A minibinder for TsaB, one mutation at a time

Target, the TsaB protein from Campylobacterales, possibly one domain of it: MRSVDVVVVALSTPLLVGIYEEKQLIESIESSEQSSALLPKLFEELLQRYTIDSITYANGPGSFMAIKISYLFLATLEIVKGIQLFGAWAFAFNDASPIKAMGKLYFHPTPNGVVMAPLGSQQPKPFALPLSWESIAKRSDALPNYILPAV
Binder, the starting 71-residue minibinder: MSRKERQDALDRAEAAAIVAGLNEIAEEIKRNGGNTFDAESLMKIALGTDDPSKAARALRLIHKLMKEIVQ

Predicted starting complex, target first:
């Protein structure tokens, strides 16, 4: 059975799942349905086709509820299946553009972390899966990162 | 009964108790109309292992996070 690494970006609709073989994207899945219903069904199908060596998921910043739901499902798989789970910064998936936070505020990346501020001149970009698995900075600490504003 | 068999029995008993509590939490979430959450799918995954220690660990995690969602 082919070995792959999987990347999950479930911060907003659509949900993105990328399948990487030999560190290159070979398949992408995009869905407008809710992650709590889709992730179990999707991973059941993936586990029939692939040996999953690791999962990387966008652990923040973003919607606290969306992050928690994806973490709950993926951490359950880590415990039960022994699949390594990594976290990745949400800005790795949208060219470091602003991410909607609450009200008129957005998360903005800075050299020292994340700040919440209104939109400036840089507009939000949709999330996308990079072609290279290695381009994603991954952290072994996969806990949800509920970023609080630095300032 | 061996130490392992005793520990497995304790883990299975803990898992069963947690499943009962999770069913109550799942109904609470549905009644409040908040999150569309599929607790049954998570419990199916946790109970799909034949390792009682992994099942109990997974169910404890699920229980903790679902209580936070209901709050």
């Amino acid at each position: 059975m082919r070995s792959v690494d999987v990347v999950v970006v479930a911060l907003s609709t659509p949900l993105l799942v990328g399948i990487y073989e030999e560190k290159q994207l070979i398949e992408s899945i995009e869905s407008s349905e809710q992650s709590s219903a889709l992730l179990p069904k999707l991973f059941e199908e993936l586990l029939q086709r692939y040996t999953i060596d690791s999962i990387t998921y966008a652990n923040g910043p973003g919607s606290f509820m969306a992050i928690k739901i994806s973490y709950l499902f993926l951490a359950t798989l880590e415990i039960v299946k022994g699949i390594q789970l990594f976290g990745a910064w949400a800005f790795a998936f949208n060219d470091a553009s602003p991410i909607k936070a609450m009200g008129k505020l957005y998360f903005h990346p800075t050299p020292n972390g994340v700040v919440m501020a209104p939109l400036g001149s840089q507009q939000p970009k949709p999330f996308a899966l990079p072609l290279s698995w290695e381009s994603i900075a991954k952290r072994s600490d996969a806990l949800p990162n509920y970023i609080l504003p630095a300032v | 009964m061996s130490r392992k068999e005793r520990q497995d029995a304790l883990d299975r008993a803990e898992a069963a108790a947690i499943v009962a509590g999770l069913n109550e939490i799942a109904e609470e979430i549905k009644r409040n109309g908040g999150n569309t959450f599929d607790a049954e799918s998570l419990m199916k995954i946790a109970l799909g292992t034949d390792d009682p220690s992994k099942a109990a660990r997974a169910l404890r995690l699920i229980h903790k996070l679902m209580k936070e969602i209901v709050q």

TsaB is needed to make threonylcarbamoyladenosine, a modification found in tRNA. The site on it is helical. One stretch offers Ser36, Ala37, Pro40, Lys41 and Glu44, and another runs from Met65 to Val80, with Ile69, Leu72, Phe73, Ala75, Thr76, Leu77 and Ile79 making much of it greasy and Lys68 adding a positive charge.

The binder is three helices, and the second and third face the target. From helix 2, Phe37 lies against target Ile69 and Leu72, Ser41 against Pro40, Leu42 against Leu72 and Phe73, and Ile45 against Phe73 and Thr76. Thr49, in the loop that follows, meets Val80. From helix 3, Lys54, Arg57 and Ala58 all reach Ile79, Leu61 covers Ala75, Ile62 and Leu65 cover Leu72, and Leu65 also meets Tyr71. Near the end, Glu68 forms a salt bridge with target Lys68, and Ile69 touches Met65 and Lys68.

All structures and binding outcomes here are calculated, not measured, and only experiments could confirm them. Each mutant is compared with the running best, which at first is the starting design.

The first mutation is Ala55Thr, in helix 3 of the binder. Ala55 has no lasting contact with the target. Does a slightly larger, polar side chain matter here?

Prediction: the mutation is harmless, and the mutant ranks level with the running best, which stays as it is. Thr55 makes no lasting contact either, which fits the lack of change.

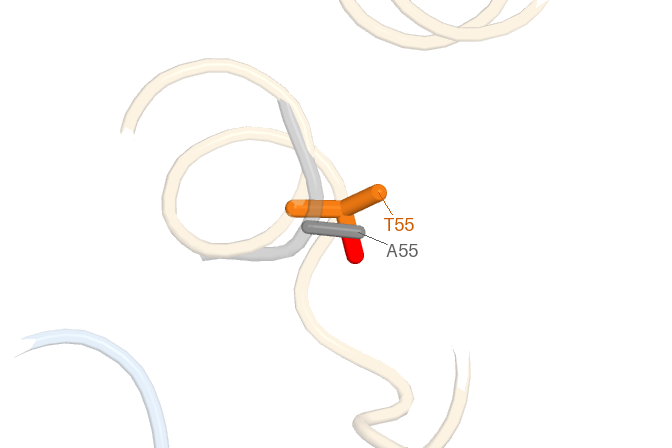
Close-up of Ala55Thr in the binder, with the old side chain in gray and the new one in orange; no target residue, which would be blue, is close enough to be drawn. Here and below, any dashes link polar atoms that lie close in one sampled model; only those that persist from model to model count as bonds in the text.

Next comes Lys54His, at the start of helix 3. Lys54 lies along target Ile79. Can a shorter, aromatic side chain take over from a long, flexible one?

Prediction: this mutant comes out far behind, and the starting design remains the running best. The model finds no placement it can trust, so His54 has no contacts worth reading. One possible reason is that histidine lacks lysine's long carbon chain, which can cover a greasy neighbor.

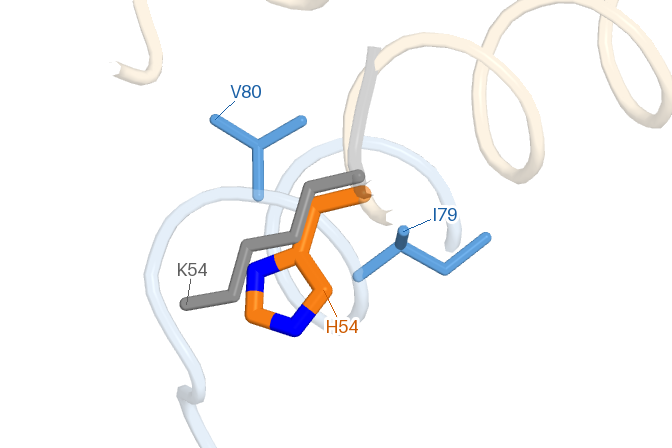
Close-up of Lys54His in the binder, near target residues Ile79 and Val80.

Two mutations now arrive together in helix 3, Ile62Leu and Glu68Asp. Ile62 rests on target Leu72, and Glu68 holds the salt bridge with target Lys68. Both swaps are conservative: one greasy residue for another, one acid for a shorter acid. Is conservative enough?

Prediction: the double mutant is much less likely to bind, by the model, and it is set aside. Again no reliable placement emerges, so the contacts can't explain the drop. Nor can the blame be divided between the two mutations.

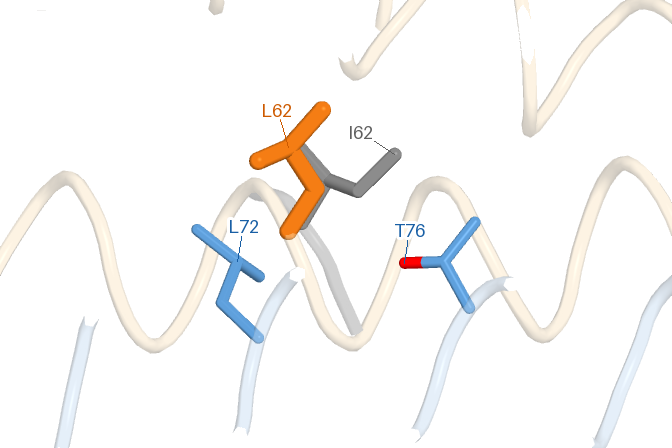
Close-up of Ile62Leu in the binder, near target residues Leu72 and Thr76.

Leu65Lys changes a residue in the middle of the helix 3 contact surface, where Leu65 covers target Tyr71 and Leu72. What happens when a greasy side chain there becomes a charged one?

Prediction: the mutant ranks lower, and the running best does not change. Lys65 still touches Tyr71 and Leu72, and binder Leu61 gains Leu72, so the contact list doesn't show the loss. A likely reason is that a positive charge is less at home than leucine beside a greasy residue such as Leu72.

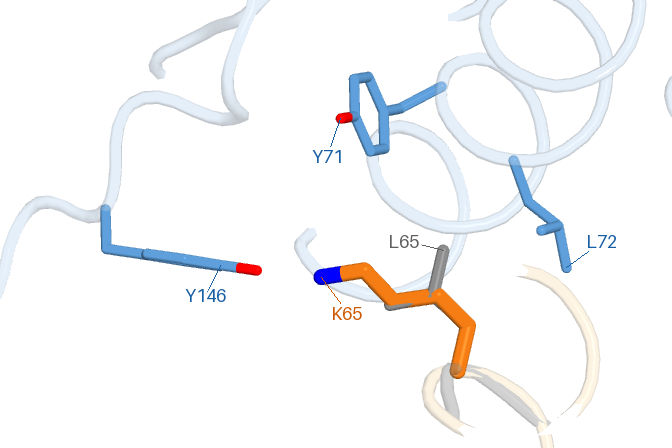
Close-up of Leu65Lys in the binder, near target residues Tyr71, Leu72 and Tyr146.

Leu65Lys returns, this time with Glu28Gln. Glu28 sits in helix 1 and has no lasting contact with the target. Does removing a distant negative charge alter the picture?

Prediction: this pair is also expected to bind worse than the running best, which stays in place. Lys65 keeps Tyr71 and Leu72, and Leu61 again gains Leu72, but the salt bridge between binder Glu68 and target Lys68 is gone. Losing that charge pairing may contribute, though the model doesn't separate the two mutations' shares.

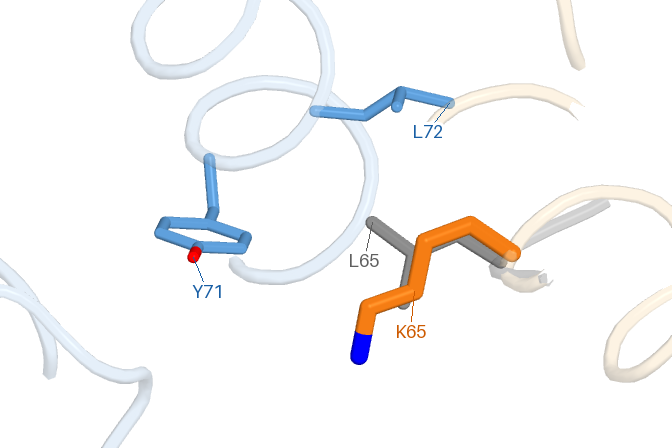
Close-up of Leu65Lys in the binder, from the mutant that also carries Glu28Gln, near target residues Tyr71 and Leu72.

The next mutant joins Ala46Leu in helix 2 to Glu68Gln in helix 3. Ala46 only grazes target Val80, while Glu68 pairs with target Lys68. One mutation adds greasy bulk and the other removes a charge. Do they help?

Prediction: together they are predicted to be very harmful, and the running best is kept. The model gives no dependable placement, so new contacts can't be judged. Leucine may be too big for a spot that alanine fills, but this mutant alone cannot show which mutation matters.

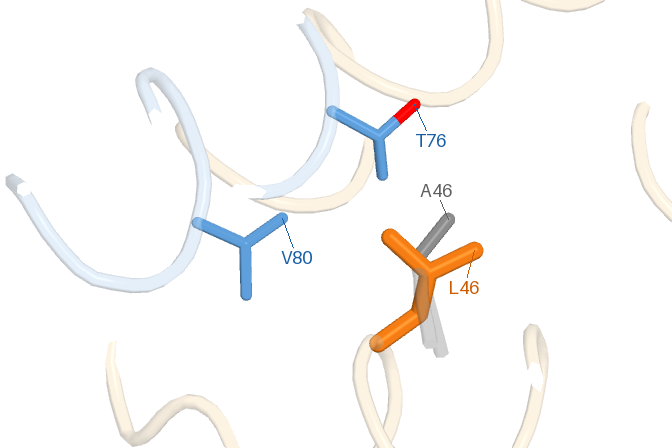
Close-up of Ala46Leu in the binder, near target residues Thr76 and Val80.

Thr49Ile falls in the loop between helices 2 and 3, where Thr49 touches target Val80. Isoleucine is greasier and a little larger, and Val80 is greasy too. Is that a good match?

Prediction: the mutant ranks far lower, and the starting design is still the running best. With no credible placement to read, the contacts give no reason. Matching grease to grease is evidently not sufficient in this loop, by the model.

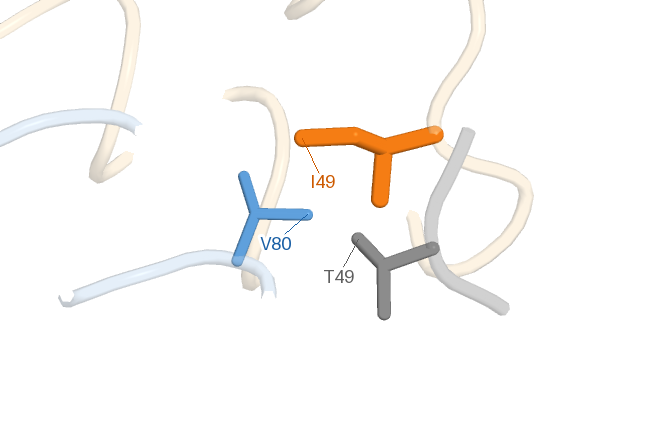
Close-up of Thr49Ile in the binder, near target residue Val80.

Ala20Pro is in helix 1, away from the target, and Ala20 has no lasting contact there. Proline restricts the backbone and often disturbs helices. What does it do here?

Prediction: the mutant comes out ahead, and it becomes the running best. Pro20 itself touches nothing on the target. Elsewhere, the backbone of binder Asp38 gains a hydrogen bond to target Ser36, Asp38 also meets Ala37, and Thr49 loses Val80. How a change at position 20 leads to this is not clear from the contacts.

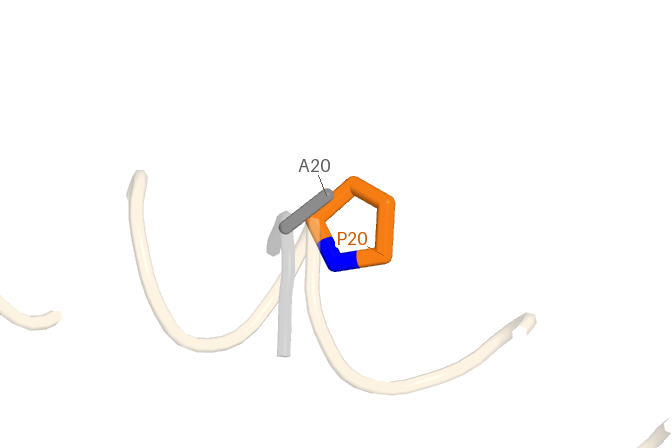
Close-up of Ala20Pro in the binder; no target residue is close enough to be drawn.

With Ala20Pro carried forward, the next mutation is Asp38Arg, near the start of helix 2. Asp38 now has its backbone hydrogen bond to target Ser36 and its contact with Ala37. How does a long, positive side chain fare in place of a short, negative one?

Prediction: it is harmful, and the mutant falls behind the running best, which keeps Asp38. Arg38 has only a faint contact with Ser36. A bulky charge probably finds little to hold on to beside small residues like these.

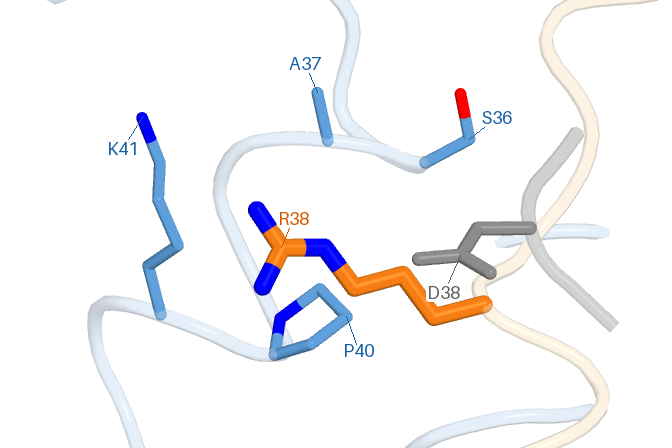
Close-up of Asp38Arg in the binder, near target residues Ser36, Ala37, Pro40 and Lys41.

Position 38 changes again, to phenylalanine, alongside Ala26Glu in helix 1. Ala26 has no lasting contact with the target, and Asp38 has the contacts just described. What does a large aromatic ring do here?

Prediction: the double mutant is far more likely to bind, by the model, and it becomes the running best. Phe38 reaches target Ser36, Pro40, Ile69 and Phe73. Its neighbor Phe37 lets go of Ile69 and Leu72 and moves to Ala37, Pro40 and Lys41, while the backbone of binder Thr36 loses a hydrogen bond to Ser36. Phe38's greasy surface suits Ile69 and Phe73, a likely source of the gain. Glu26 touches nothing on the target, but its share was not tested separately.

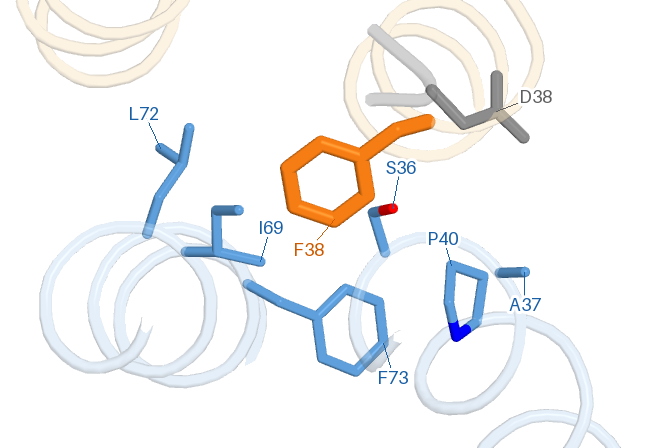
Close-up of Asp38Phe in the binder, near target residues Ser36, Ala37, Pro40, Ile69, Leu72 and Phe73.

Now that Phe37 rests on target Ala37, Pro40 and Lys41, what if it becomes isoleucine, as Phe37Ile? The side chain stays greasy but loses its ring.

Prediction: there is next to no difference, and the running best keeps Phe37. Ile37 has no lasting contact with the target, so three contacts vanish at little predicted cost. Phe37's contacts may matter less than their number suggests.

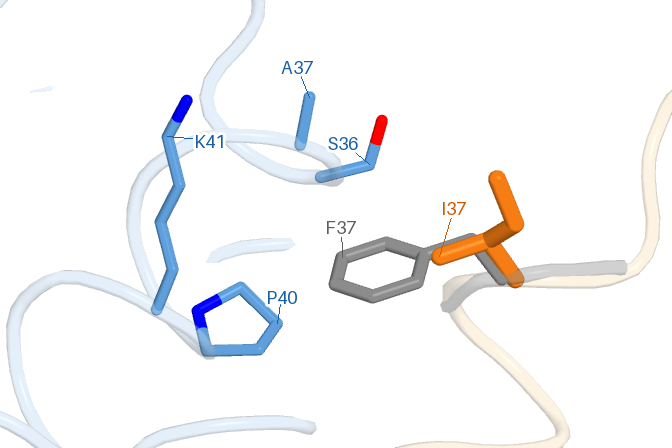
Close-up of Phe37Ile in the binder, near target residues Ser36, Ala37, Pro40 and Lys41.

Ile62Trp puts the largest natural side chain into helix 3. In the running best, Ile62 makes only glancing contact with target Leu72 and Thr76. Can tryptophan make more of the spot?

Prediction: the mutant is expected to bind much worse, and it is not carried forward. Trp62 manages only a light touch on Leu72. The space may simply be too tight for so large a side chain.

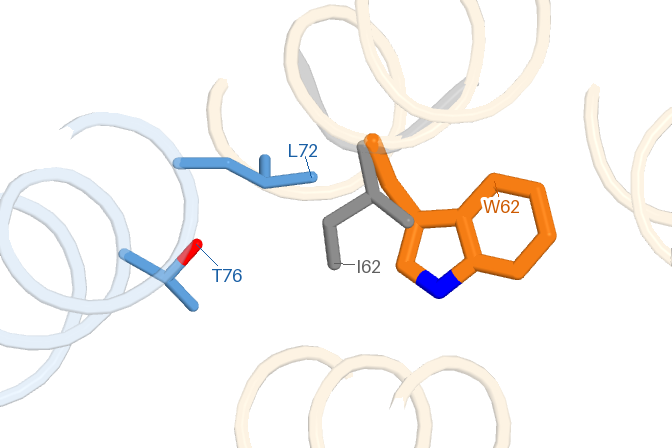
Close-up of Ile62Trp in the binder, near target residues Leu72 and Thr76.

The next pair is Lys44Ser in helix 2 and Lys54Leu in helix 3. Lys44 lightly touches target Glu44, and Lys54 covers Ile79 and Val80. Would a purely greasy side chain at 54 do better beside two greasy residues?

Prediction: the pair ranks far below the running best, which is unchanged. No trustworthy placement results, so neither new residue's contacts can be read. Both mutations remove a positive charge, and either one could be responsible.

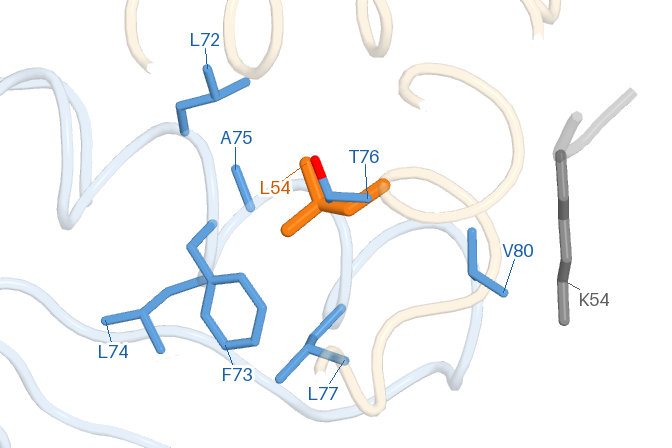
Close-up of Lys54Leu in the binder, with the mutant laid onto the earlier design's pose, near target residues Leu72, Phe73, Leu74, Ala75, Thr76, Leu77 and Val80.

Leu65Lys appears once more, now with Ala39Leu in helix 2. Leu65 still covers target Tyr71 and Leu72, and Ala39 has no lasting contact. Does the lysine behave differently in this newer design?

Prediction: the mutant is roughly even with the running best, so nothing is carried forward. Lys65 keeps Tyr71 and Leu72, Leu39 touches nothing lasting, and Leu61 gains Ile79. Glu68 loses its contact and salt bridge with target Lys68. Whether Ala39Leu offsets a cost of Lys65, or the newer design tolerates it better, is unresolved.

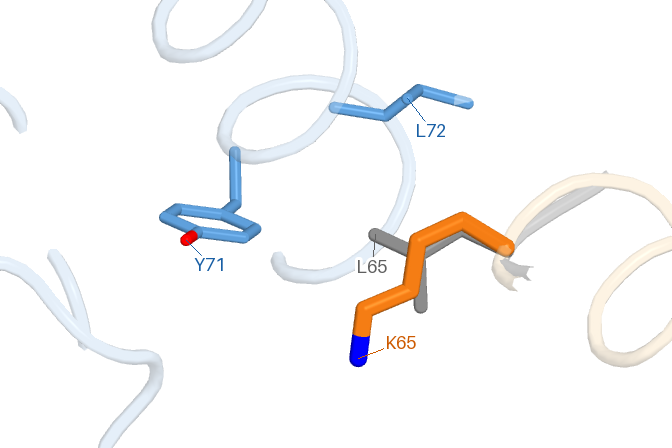
Close-up of Leu65Lys in the binder, from the mutant that also carries Ala39Leu, near target residues Tyr71 and Leu72.

Asn23Asp in helix 1 comes with Asp51Ser in the loop before helix 3. Neither old residue has a lasting contact with the target. Are such mutations free?

Prediction: far from it, since the mutant comes out well behind and the running best stands. The new residues don't touch the target either, and the only listed change is that Lys54 loses Val80. That seems too little to explain so large a drop.

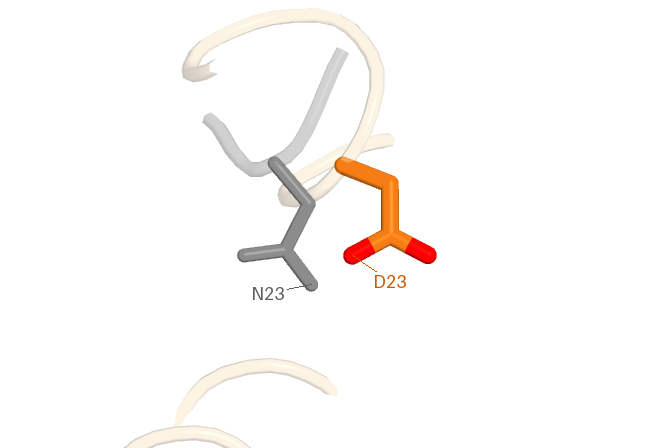
Close-up of Asn23Asp in the binder; no target residue is close enough to be drawn.

Leu61Met swaps one greasy side chain for a more flexible one. Leu61 lies on target Leu72 and Ala75. Does flexibility pay?

Prediction: the two designs are about equal, and Leu61 stays. Met61 keeps both contacts and adds Thr76 and Ile79, yet the ranking hardly moves. Both side chains are greasy and similar in size, which may be why.

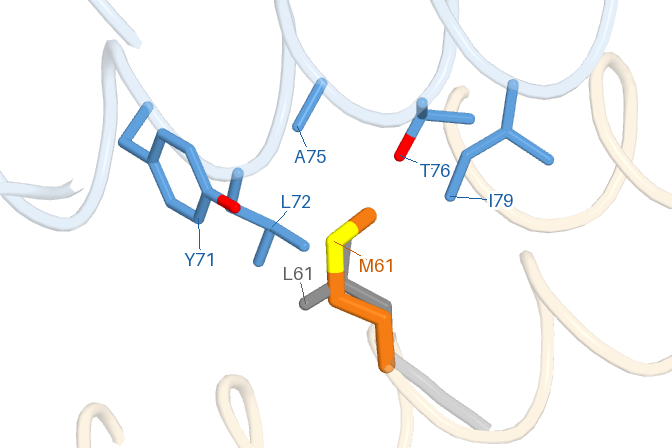
Close-up of Leu61Met in the binder, near target residues Tyr71, Leu72, Ala75, Thr76 and Ile79.

Finally, Glu68Gln is tried without a partner. Glu68 touches target Lys68 and forms a salt bridge with it. What is lost when the charge goes but the size stays?

Prediction: very little, as the mutant ranks about the same and the running best keeps Glu68. Gln68 still touches Lys68 and replaces the salt bridge with a hydrogen bond. A polar partner for the lysine may be enough here.

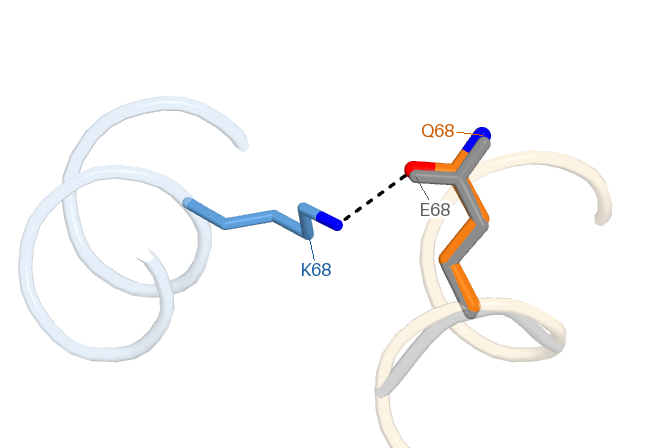
Close-up of Glu68Gln in the binder, near target residue Lys68.

The overall best is therefore the mutant carrying Ala20Pro, Ala26Glu and Asp38Phe, predicted to bind far better than the starting design: MSRKERQDALDRAEAAAIVPGLNEIEEEIKRNGGNTFFAESLMKIALGTDDPSKAARALRLIHKLMKEIVQ

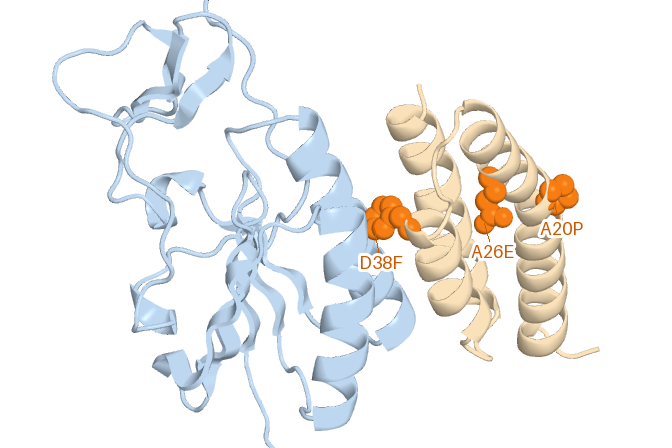
The whole final complex, with the target in pale blue, the binder in pale orange, and the side chains that differ from the start as orange spheres.

What does this target want from a binder? The predictions favor a greasy face on helices 2 and 3, laid over target Ile69, Leu72, Phe73, Ala75, Thr76 and Ile79. Position 38 is the clearest lesson: aromatic Phe38 comes with the largest gain, though alongside Ala26Glu, while arginine there ranks lower. Leu42 and Ile45 supply more greasy contact and were never varied. Position 61 accepts leucine or methionine, and position 37 accepts phenylalanine or isoleucine.

Position 54 favors lysine, whose long chain covers Ile79 and Val80; histidine fares far worse, and so does leucine, though only tested with Lys44Ser. Position 62 is best left as isoleucine, since tryptophan is strongly disfavored and leucine failed in a pair. At 65 leucine is the safer choice, because lysine ranks lower twice and level once. Across from target Lys68, glutamate or glutamine serves in the final design.

The predictions advise against extra bulk at 62, against isoleucine at 49, and, more tentatively, against leucine at 46, which was tested only with Glu68Gln. They also warn against treating residues far from the target as free to change: Ala20Pro is predicted to be helpful and the Asn23Asp and Asp51Ser pair very harmful, and the contacts explain neither.